# Side-chain replacements in a minibinder against a rhodanese domain-containing protein

Target, a rhodanese domain-containing protein from Nitrososphaerota: MLEYLSHPHVSMLDGGMTKWKNEGLAWNTIPVNNKPTNFSGTPNPKILVGFQYVLDNLNKVTILDVRSKEEFSGDLIRAARGGHIPTAINIDYAENLSHDGTIKNDEQLSKLYQIPKEKEIVTYCQGAYRAANTFVVLKKLGFSNVKVYLGSWGEWGNKLELPVE

Starting binder, 88 residues: DESFVERFKRAAREAAARGDAIQLFVADAEEDDISLVVIFYPDGSWEARLNDRYRSREIEVDGDDFILADGRRVTLEELVDYVRERIQ

Predicted complex (target, then binder):
Amino acid sequence: MLEYLSHPHVSMLDGGMTKWKNEGLAWNTIPVNNKPTNFSGTPNPKILVGFQYVLDNLNKVTILDVRSKEEFSGDLIRAARGGHIPTAINIDYAENLSHDGTIKNDEQLSKLYQIPKEKEIVTYCQGAYRAANTFVVLKKLGFSNVKVYLGSWGEWGNKLELPVE
Amino acid sequence: DESFVERFKRAAREAAARGDAIQLFVADAEEDDISLVVIFYPDGSWEARLNDRYRSREIEVDGDDFILADGRRVTLEELVDYVRERIQ
């Protein structure tokens, strides 16, 4: 049960992909490894980050836009503004899947993600779904410091004070 | 039978016992417009964020309950139902 979003054959496990499309519900396990510092009076650093964290770290982390090329370029606009977060690179989450809907093997995936394994990566998409799937792929590949900006383009693209590319 | 949220809660306790977090999300995958993400951490704490088309905000957590913007205290199941109503 816990495996159907983190497995190569998501569509084959327990009817998960069909159930997801019909119900909009899913879960997955997040391996917790390489945990950094504890801060007094706050929870341990979270996997989820907000827009201010992204803004403050635009040039310090790898920002990974997992939307389509059309969304990234601004050809498809799904907020007040089109485009992407400055410094972001684009790898559409669909690239994680083979033509038969199974997750590509580690060799194929490593070719997609030519990012140093120790580099901090912040994933985002339009809302939540796609970034969470790529997060799991990156953790599977051994990336040690991956976070998710869940506000994503739906938030960033609508906050007119934030920079766009 | 056991609801999706009850199955999730059981899976969450098992994951925490292994030292893992677990996340639940609610989204319209076709529209990618509204989503809820809930994370249960190994230390027994919850985190939740709601994306509402044009904004993302953290949902206040009190123990195992969630506090909606209007002040209502809801269970995880009620939170999931609330979000699902808005995407249908």

The site examined included a target strand running from Leu25 to Ile30, loops bearing Lys46, Ile47, Leu48 and Leu150, and helical residues such as Trp20, Ala132, Phe135 and Glu155. All structures and binding outcomes were predicted, with no experimental measurement behind them. Each candidate was compared with the baseline, the best design up to that point.

## F4P

The binder bearing F4P was predicted to perform like the baseline, here the starting design. Neither docked convincingly, so this first-helix replacement revealed little and was dropped.

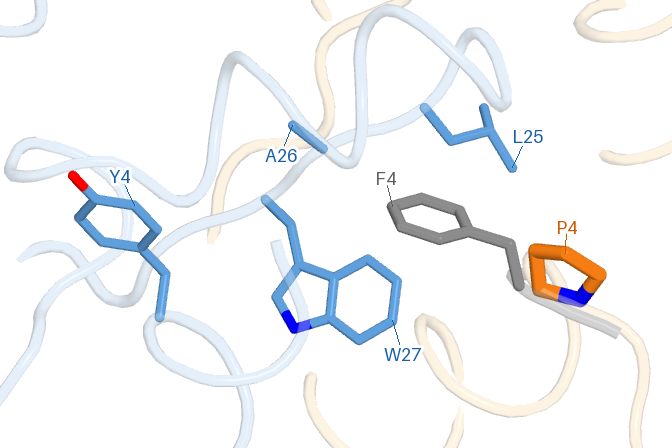
F4P near target Leu25, Ala26 and Trp27, with the old side chain gray, the new one orange and target residues blue. Only one of the repeated predictions is pictured each time, with dashes for its possible hydrogen bonds; the text counts only contacts that most of the models share.

## V37M and R55G

Compared with the baseline, the candidate carrying V37M and R55G showed a gain in predicted affinity. A defined pose emerged, with binder Met37, on the second strand, against target Leu48 and Leu150, and loop Gly55 grazing target Glu155. Methionine's reach plausibly suited the leucines, although the two effects were not separated. Both replacements were kept.

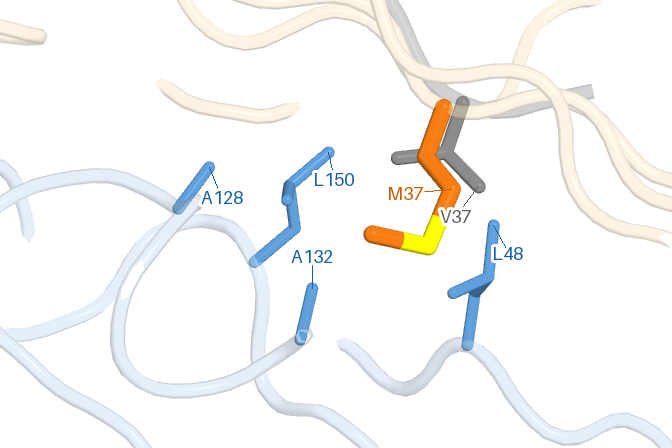
V37M with target Leu48, Ala128, Ala132 and Leu150.

## E47I

The E47I variant was predicted to bind worse and was discarded. Binder Glu47, on the third strand, had lain against target Lys46 and Leu48 and hydrogen-bonded to the backbone of target Ile47 and Leu48. Isoleucine's side chain cannot form such bonds, which may explain why the pose became uncertain.

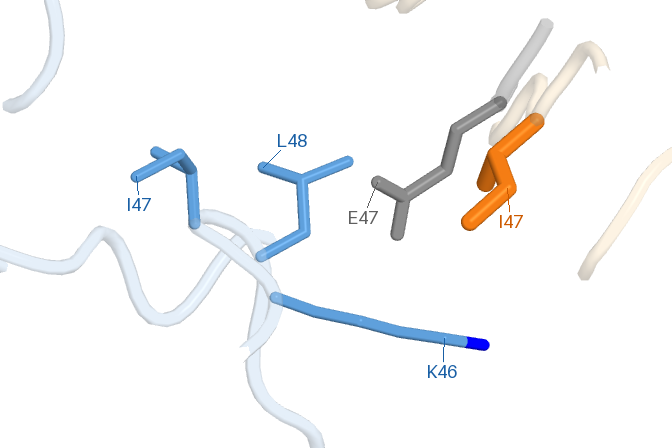
E47I with target Lys46, Ile47 and Leu48.

## E31Q and Y41E

Once E31Q and Y41E were introduced, the modelled interaction remained about as strong. Binder loop position 31 lost its packing and hydrogen bond with target Tyr129. Binder Glu41 only brushed target Asn44 and Ile47, where tyrosine had packed and bonded to the Ile47 backbone. New contacts elsewhere, with target Lys21, Lys46 and Ile47, perhaps compensated. The baseline stood.

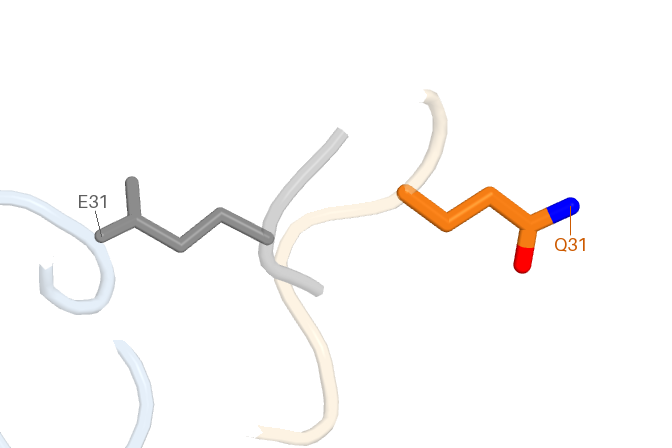
E31Q, with the old binder laid onto the new pose and no target residue near enough to draw.

## I22L and M37V

The binder bearing I22L and M37V underperformed the baseline in prediction and was rejected. Binder Ile22, on the first strand, had packed against target Trp27 and Thr29, and binder Met37 against target Leu48 and Leu150. No reliable pose remained. Valine may have been too short, but either replacement could have contributed.

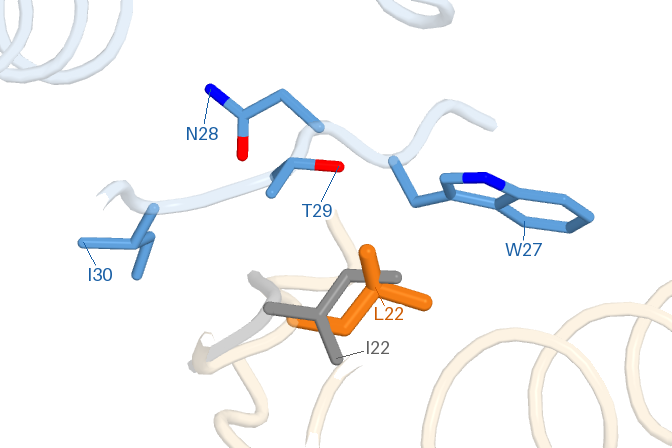
I22L with target Trp27, Asn28, Thr29 and Ile30.

## I39D

Relative to the baseline, the candidate carrying I39D showed a large loss of predicted affinity and no settled pose. Binder Ile39, on the second strand, had rested on target Ile47 and Leu48. Burying a carboxylate against these hydrocarbon side chains was probably costly, and isoleucine was retained.

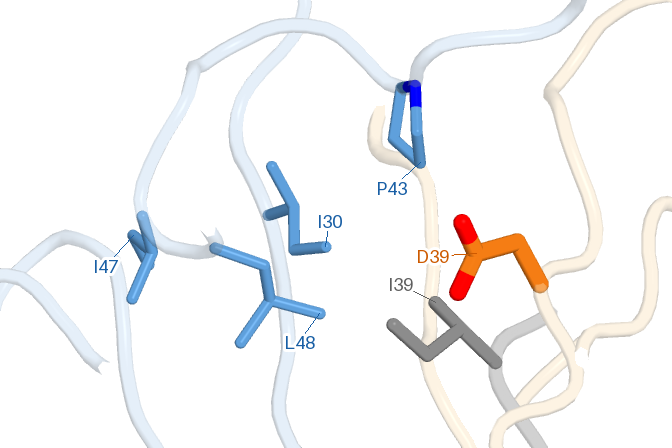
I39D with target Ile30, Pro43, Ile47 and Leu48.

## S56R

The S56R variant was expected to bind far worse and was set aside. Binder Ser56, on the fourth strand, had hydrogen-bonded through its backbone to target Glu155. Although arginine could in principle pair with glutamate, docking became unreliable, perhaps because its bulk prevented that close approach.

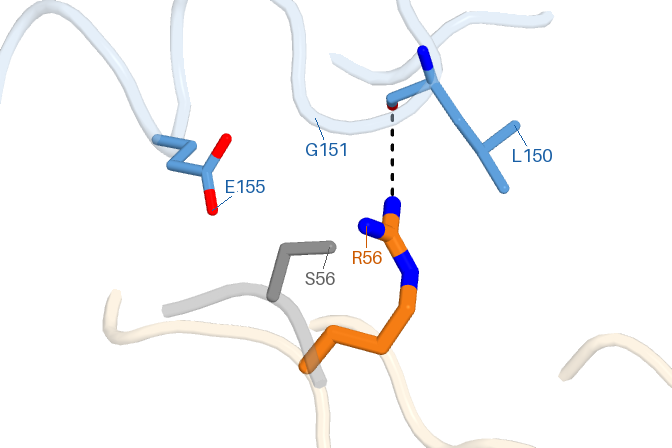
S56R with target Leu150, Gly151 and Glu155.

## M37K and I87T

With M37K and I87T introduced, the predicted interaction weakened sharply and the pose was no longer credible. Binder Ile87, in the second helix, had made no consistent target contact, so the likelier cause was lysine's charge where binder Met37 had met target Leu48 and Leu150. An effect of Thr87 on the binder's fold remained possible. Neither was kept.

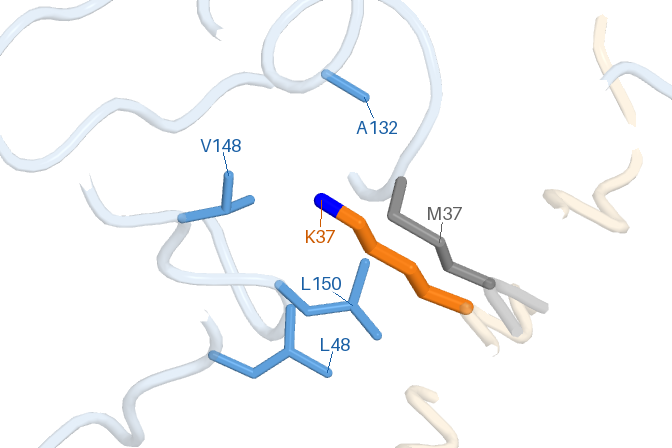
M37K with target Leu48, Ala132, Val148 and Leu150.

## Y54D

The binder bearing Y54D was predicted to outperform the baseline and replaced it. Neither residue at this loop position touched the target consistently, so the benefit appeared indirect. Elsewhere, binder Ala29 gained packing against target Trp20, and binder Asp32 bonded to the backbone of target Gly127 and Ala128.

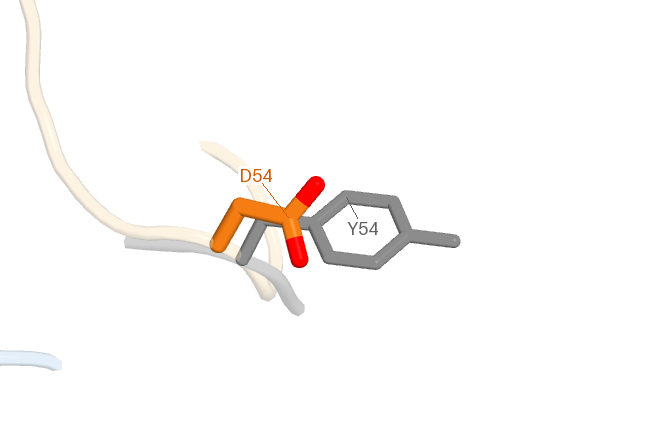
Y54D, with no target residue close enough to draw.

## A48F

Against the baseline, the candidate carrying A48F showed a large drop in computed affinity. Like alanine, this third-strand phenylalanine scarcely reached target Leu48. Its bulk may instead have shifted the binder, which gained contacts with target Gln126 and Ala132 but lost those from Ala29 to target Trp20, Tyr41 to target Ile47 and Arg49 to target Leu150. Alanine stayed.

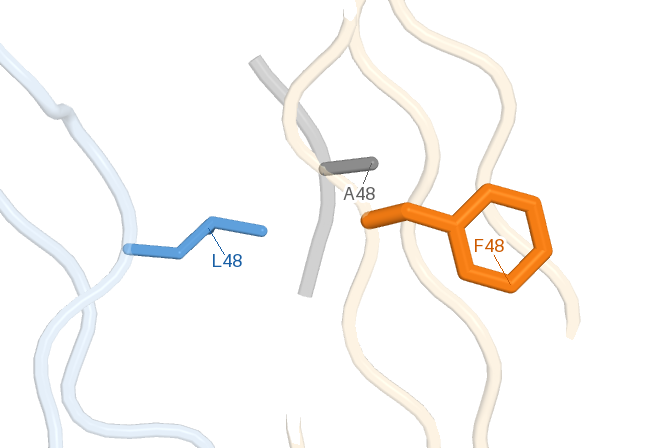
A48F with target Leu48.

## Y41K

The Y41K variant was predicted to bind about as well and was not adopted. On the binder's second strand, lysine kept tyrosine's contact with target Asn44 but lost the packing and hydrogen bond with target Ile47. Together with the Y41E candidate, this suggested a tolerant position.

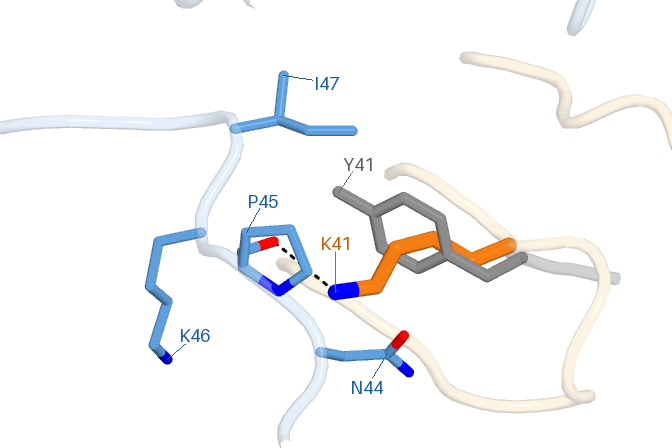
Y41K with target Asn44, Pro45, Lys46 and Ile47.

## G19I and E47Y

Once G19I and E47Y were introduced, the modelled interaction weakened greatly, leaving no dependable pose. Binder Gly19 had only skimmed target Val32, whereas binder Glu47 had bonded to the backbone of target Ile47 and Leu48. Losing that glutamate again seemed harmful, though isoleucine might also have strained the glycine's loop. Both were discarded.

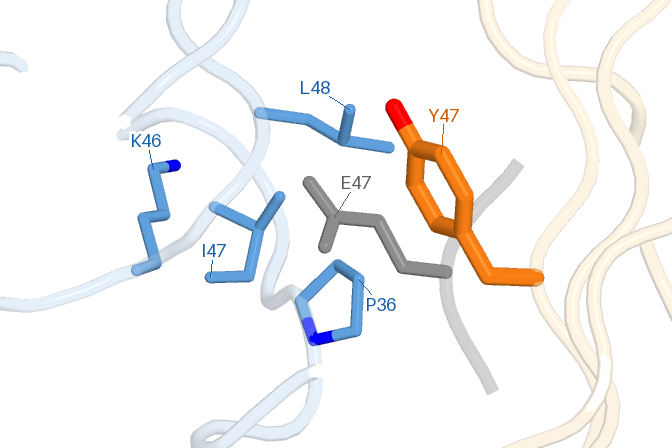
E47Y with target Pro36, Lys46, Ile47 and Leu48.

## N51Q

The binder bearing N51Q was predicted to fall far below the baseline. Binder Asn51, on the third strand, had packed against target Leu150 and Gly151, whereas glutamine retained only Gly151. Since both are amides, the extra methylene presumably spoiled a close fit. Asparagine was retained.

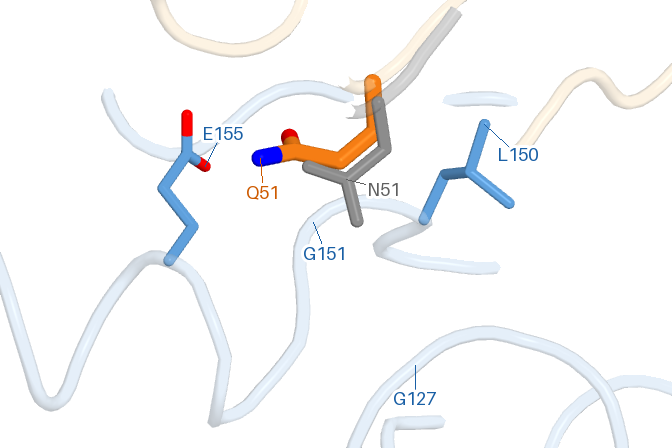
N51Q with target Gly127, Leu150, Gly151 and Glu155.

## F4P and I22L

In comparison to the baseline, the candidate carrying F4P and I22L lost predicted affinity and was rejected. Binder Phe4 had covered target Lys19, Leu25, Ala26 and Trp27, while proline reached only Glu23 and Leu25. Binder Leu22 kept target Trp27 and Thr29 and added Asn28, but binder Ala27 lost its backbone bond with target Gly24. Removing the aromatic ring plausibly mattered in a docked binder, though this was not isolated.

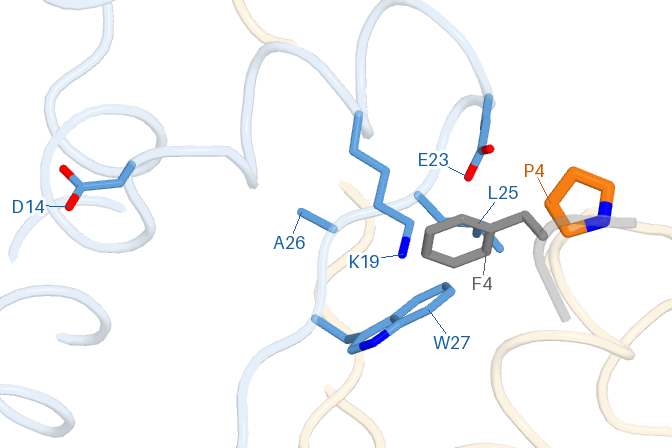
F4P with target Lys19, Glu23, Leu25, Ala26 and Trp27.

## D32K and E58A

The variant with D32K and E58A was predicted to bind worse, and the baseline stood. Binder Asp32 had hydrogen-bonded to the backbone of target Gly127 and Ala128, and binder Glu58, on the fourth strand, had formed a salt bridge with target Lys46. Neither new residue held a contact, and either lost carboxylate could have been responsible.

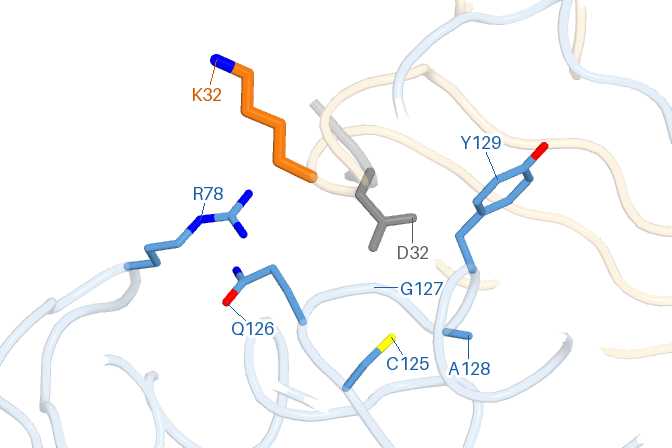
D32K with target Arg78, Gln126, Gly127, Ala128 and Tyr129.

## Q23L

Once Q23L was introduced, the predicted interaction strengthened greatly, giving a new baseline. Binder Leu23, on the first strand, preserved glutamine's backbone bond with target Asn28 and contact with Ile30, and also reached target Met12 and Phe135. This nonpolar patch probably favored leucine over an amide. Binder Met37 gained target Ala128, while binder Asp32 lost its hydrogen bonds, suggesting they were dispensable.

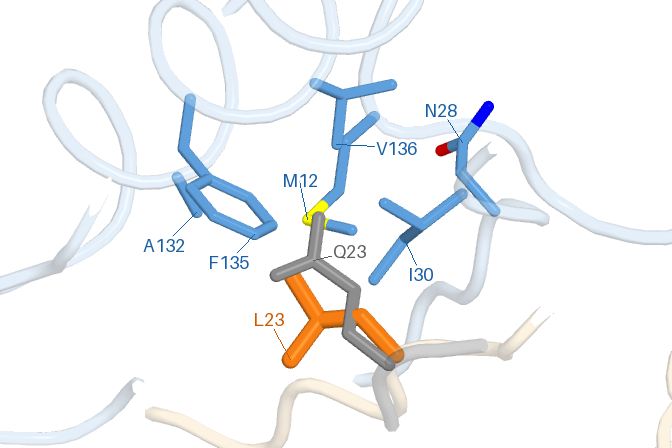
Q23L with target Met12, Asn28, Ile30, Phe135 and Val136.

## A21V

The binder bearing A21V substantially underperformed the baseline in prediction and was dropped. This first-strand position kept its backbone bond with target Ile30, but its packing moved from Ile30 to Val32, and binder Met37 lost target Ala128 and Val148. The branched side chain may have wedged the partners out of alignment.

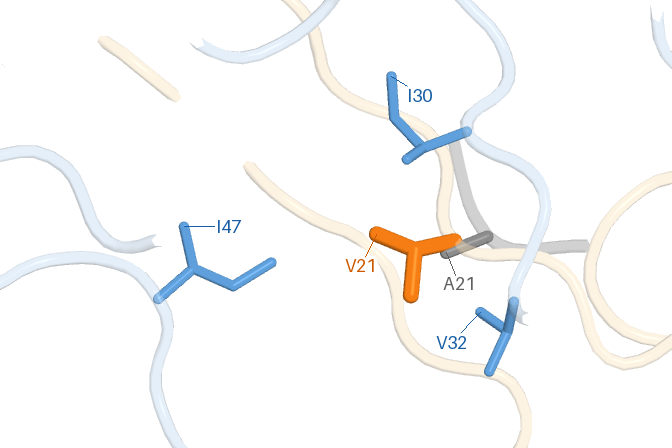
A21V with target Ile30, Val32 and Ile47.

## Y41F and L50Y

Compared with the baseline, the candidate carrying Y41F and L50Y gained predicted affinity, and both were kept. Binder Phe41 packed against target Ile47, as tyrosine had in this baseline without a hydrogen bond. Binder Tyr50, on the third strand, merely brushed target Leu150, like leucine before it. The contacts did not explain the gain or assign it to either replacement.

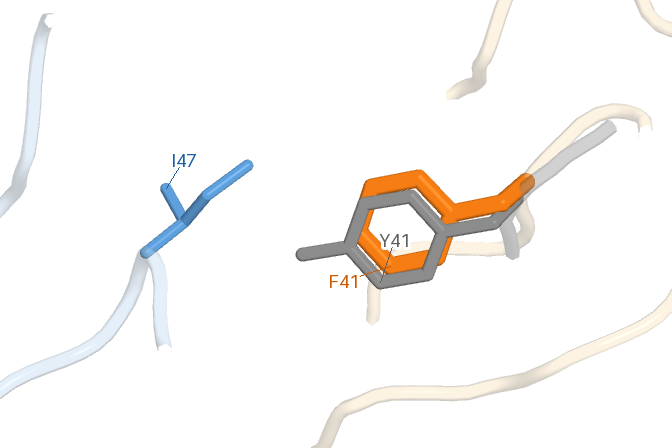
Y41F with target Ile47.

## The final design and the target's preferences

The last candidate was the best overall. It combined Q23L, V37M, Y41F, L50Y, Y54D and R55G, docked confidently, and was predicted to bind far better than the start.

Final binder: DESFVERFKRAAREAAARGDAILLFVADAEEDDISLMVIFFPDGSWEARYNDRDGSREIEVDGDDFILADGRRVTLEELVDYVRERIQ

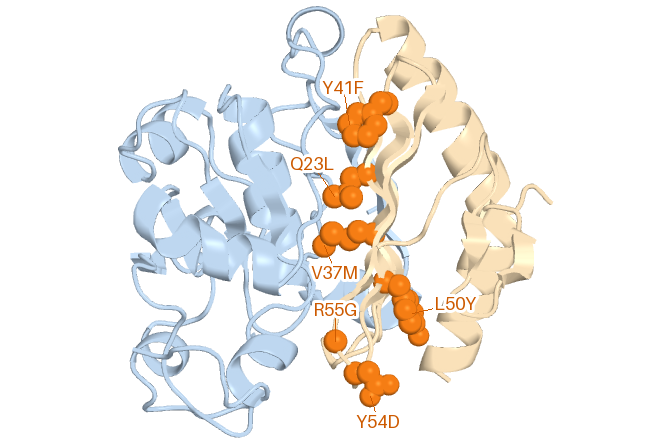
The final complex, with the target pale blue, the binder pale orange and side chains differing from the start as orange spheres.

The predictions favored a binder whose first strand paired with the target's, through backbone bonds from binder positions 21, 23, 25 and 27 to target Ile30, Asn28, Ala26 and Gly24. Nonpolar side chains completed this edge: binder Leu23 against target Phe135, Phe25 against target Trp20 and Tyr129, and Phe4, Phe8 and Ile22 against target Trp27. Nearby, target Ile47, Leu48 and Leu150 favored hydrophobic partners, supplied by binder Met37 and Ile39.

The preferred polar groups were binder Glu47, bonding to the backbone of target Ile47 and Leu48, and, less certainly, binder Glu58, paired with target Lys46. Binder position 41 tolerated varied chemistry, and Asp54 appeared to help indirectly. The predictions argued against charge at binder positions 37 and 39, against removing the carboxylate at 47, and against enlarging binder Ala21, Ala48, Asn51 or Ser56, where the shorter side chains fared much better.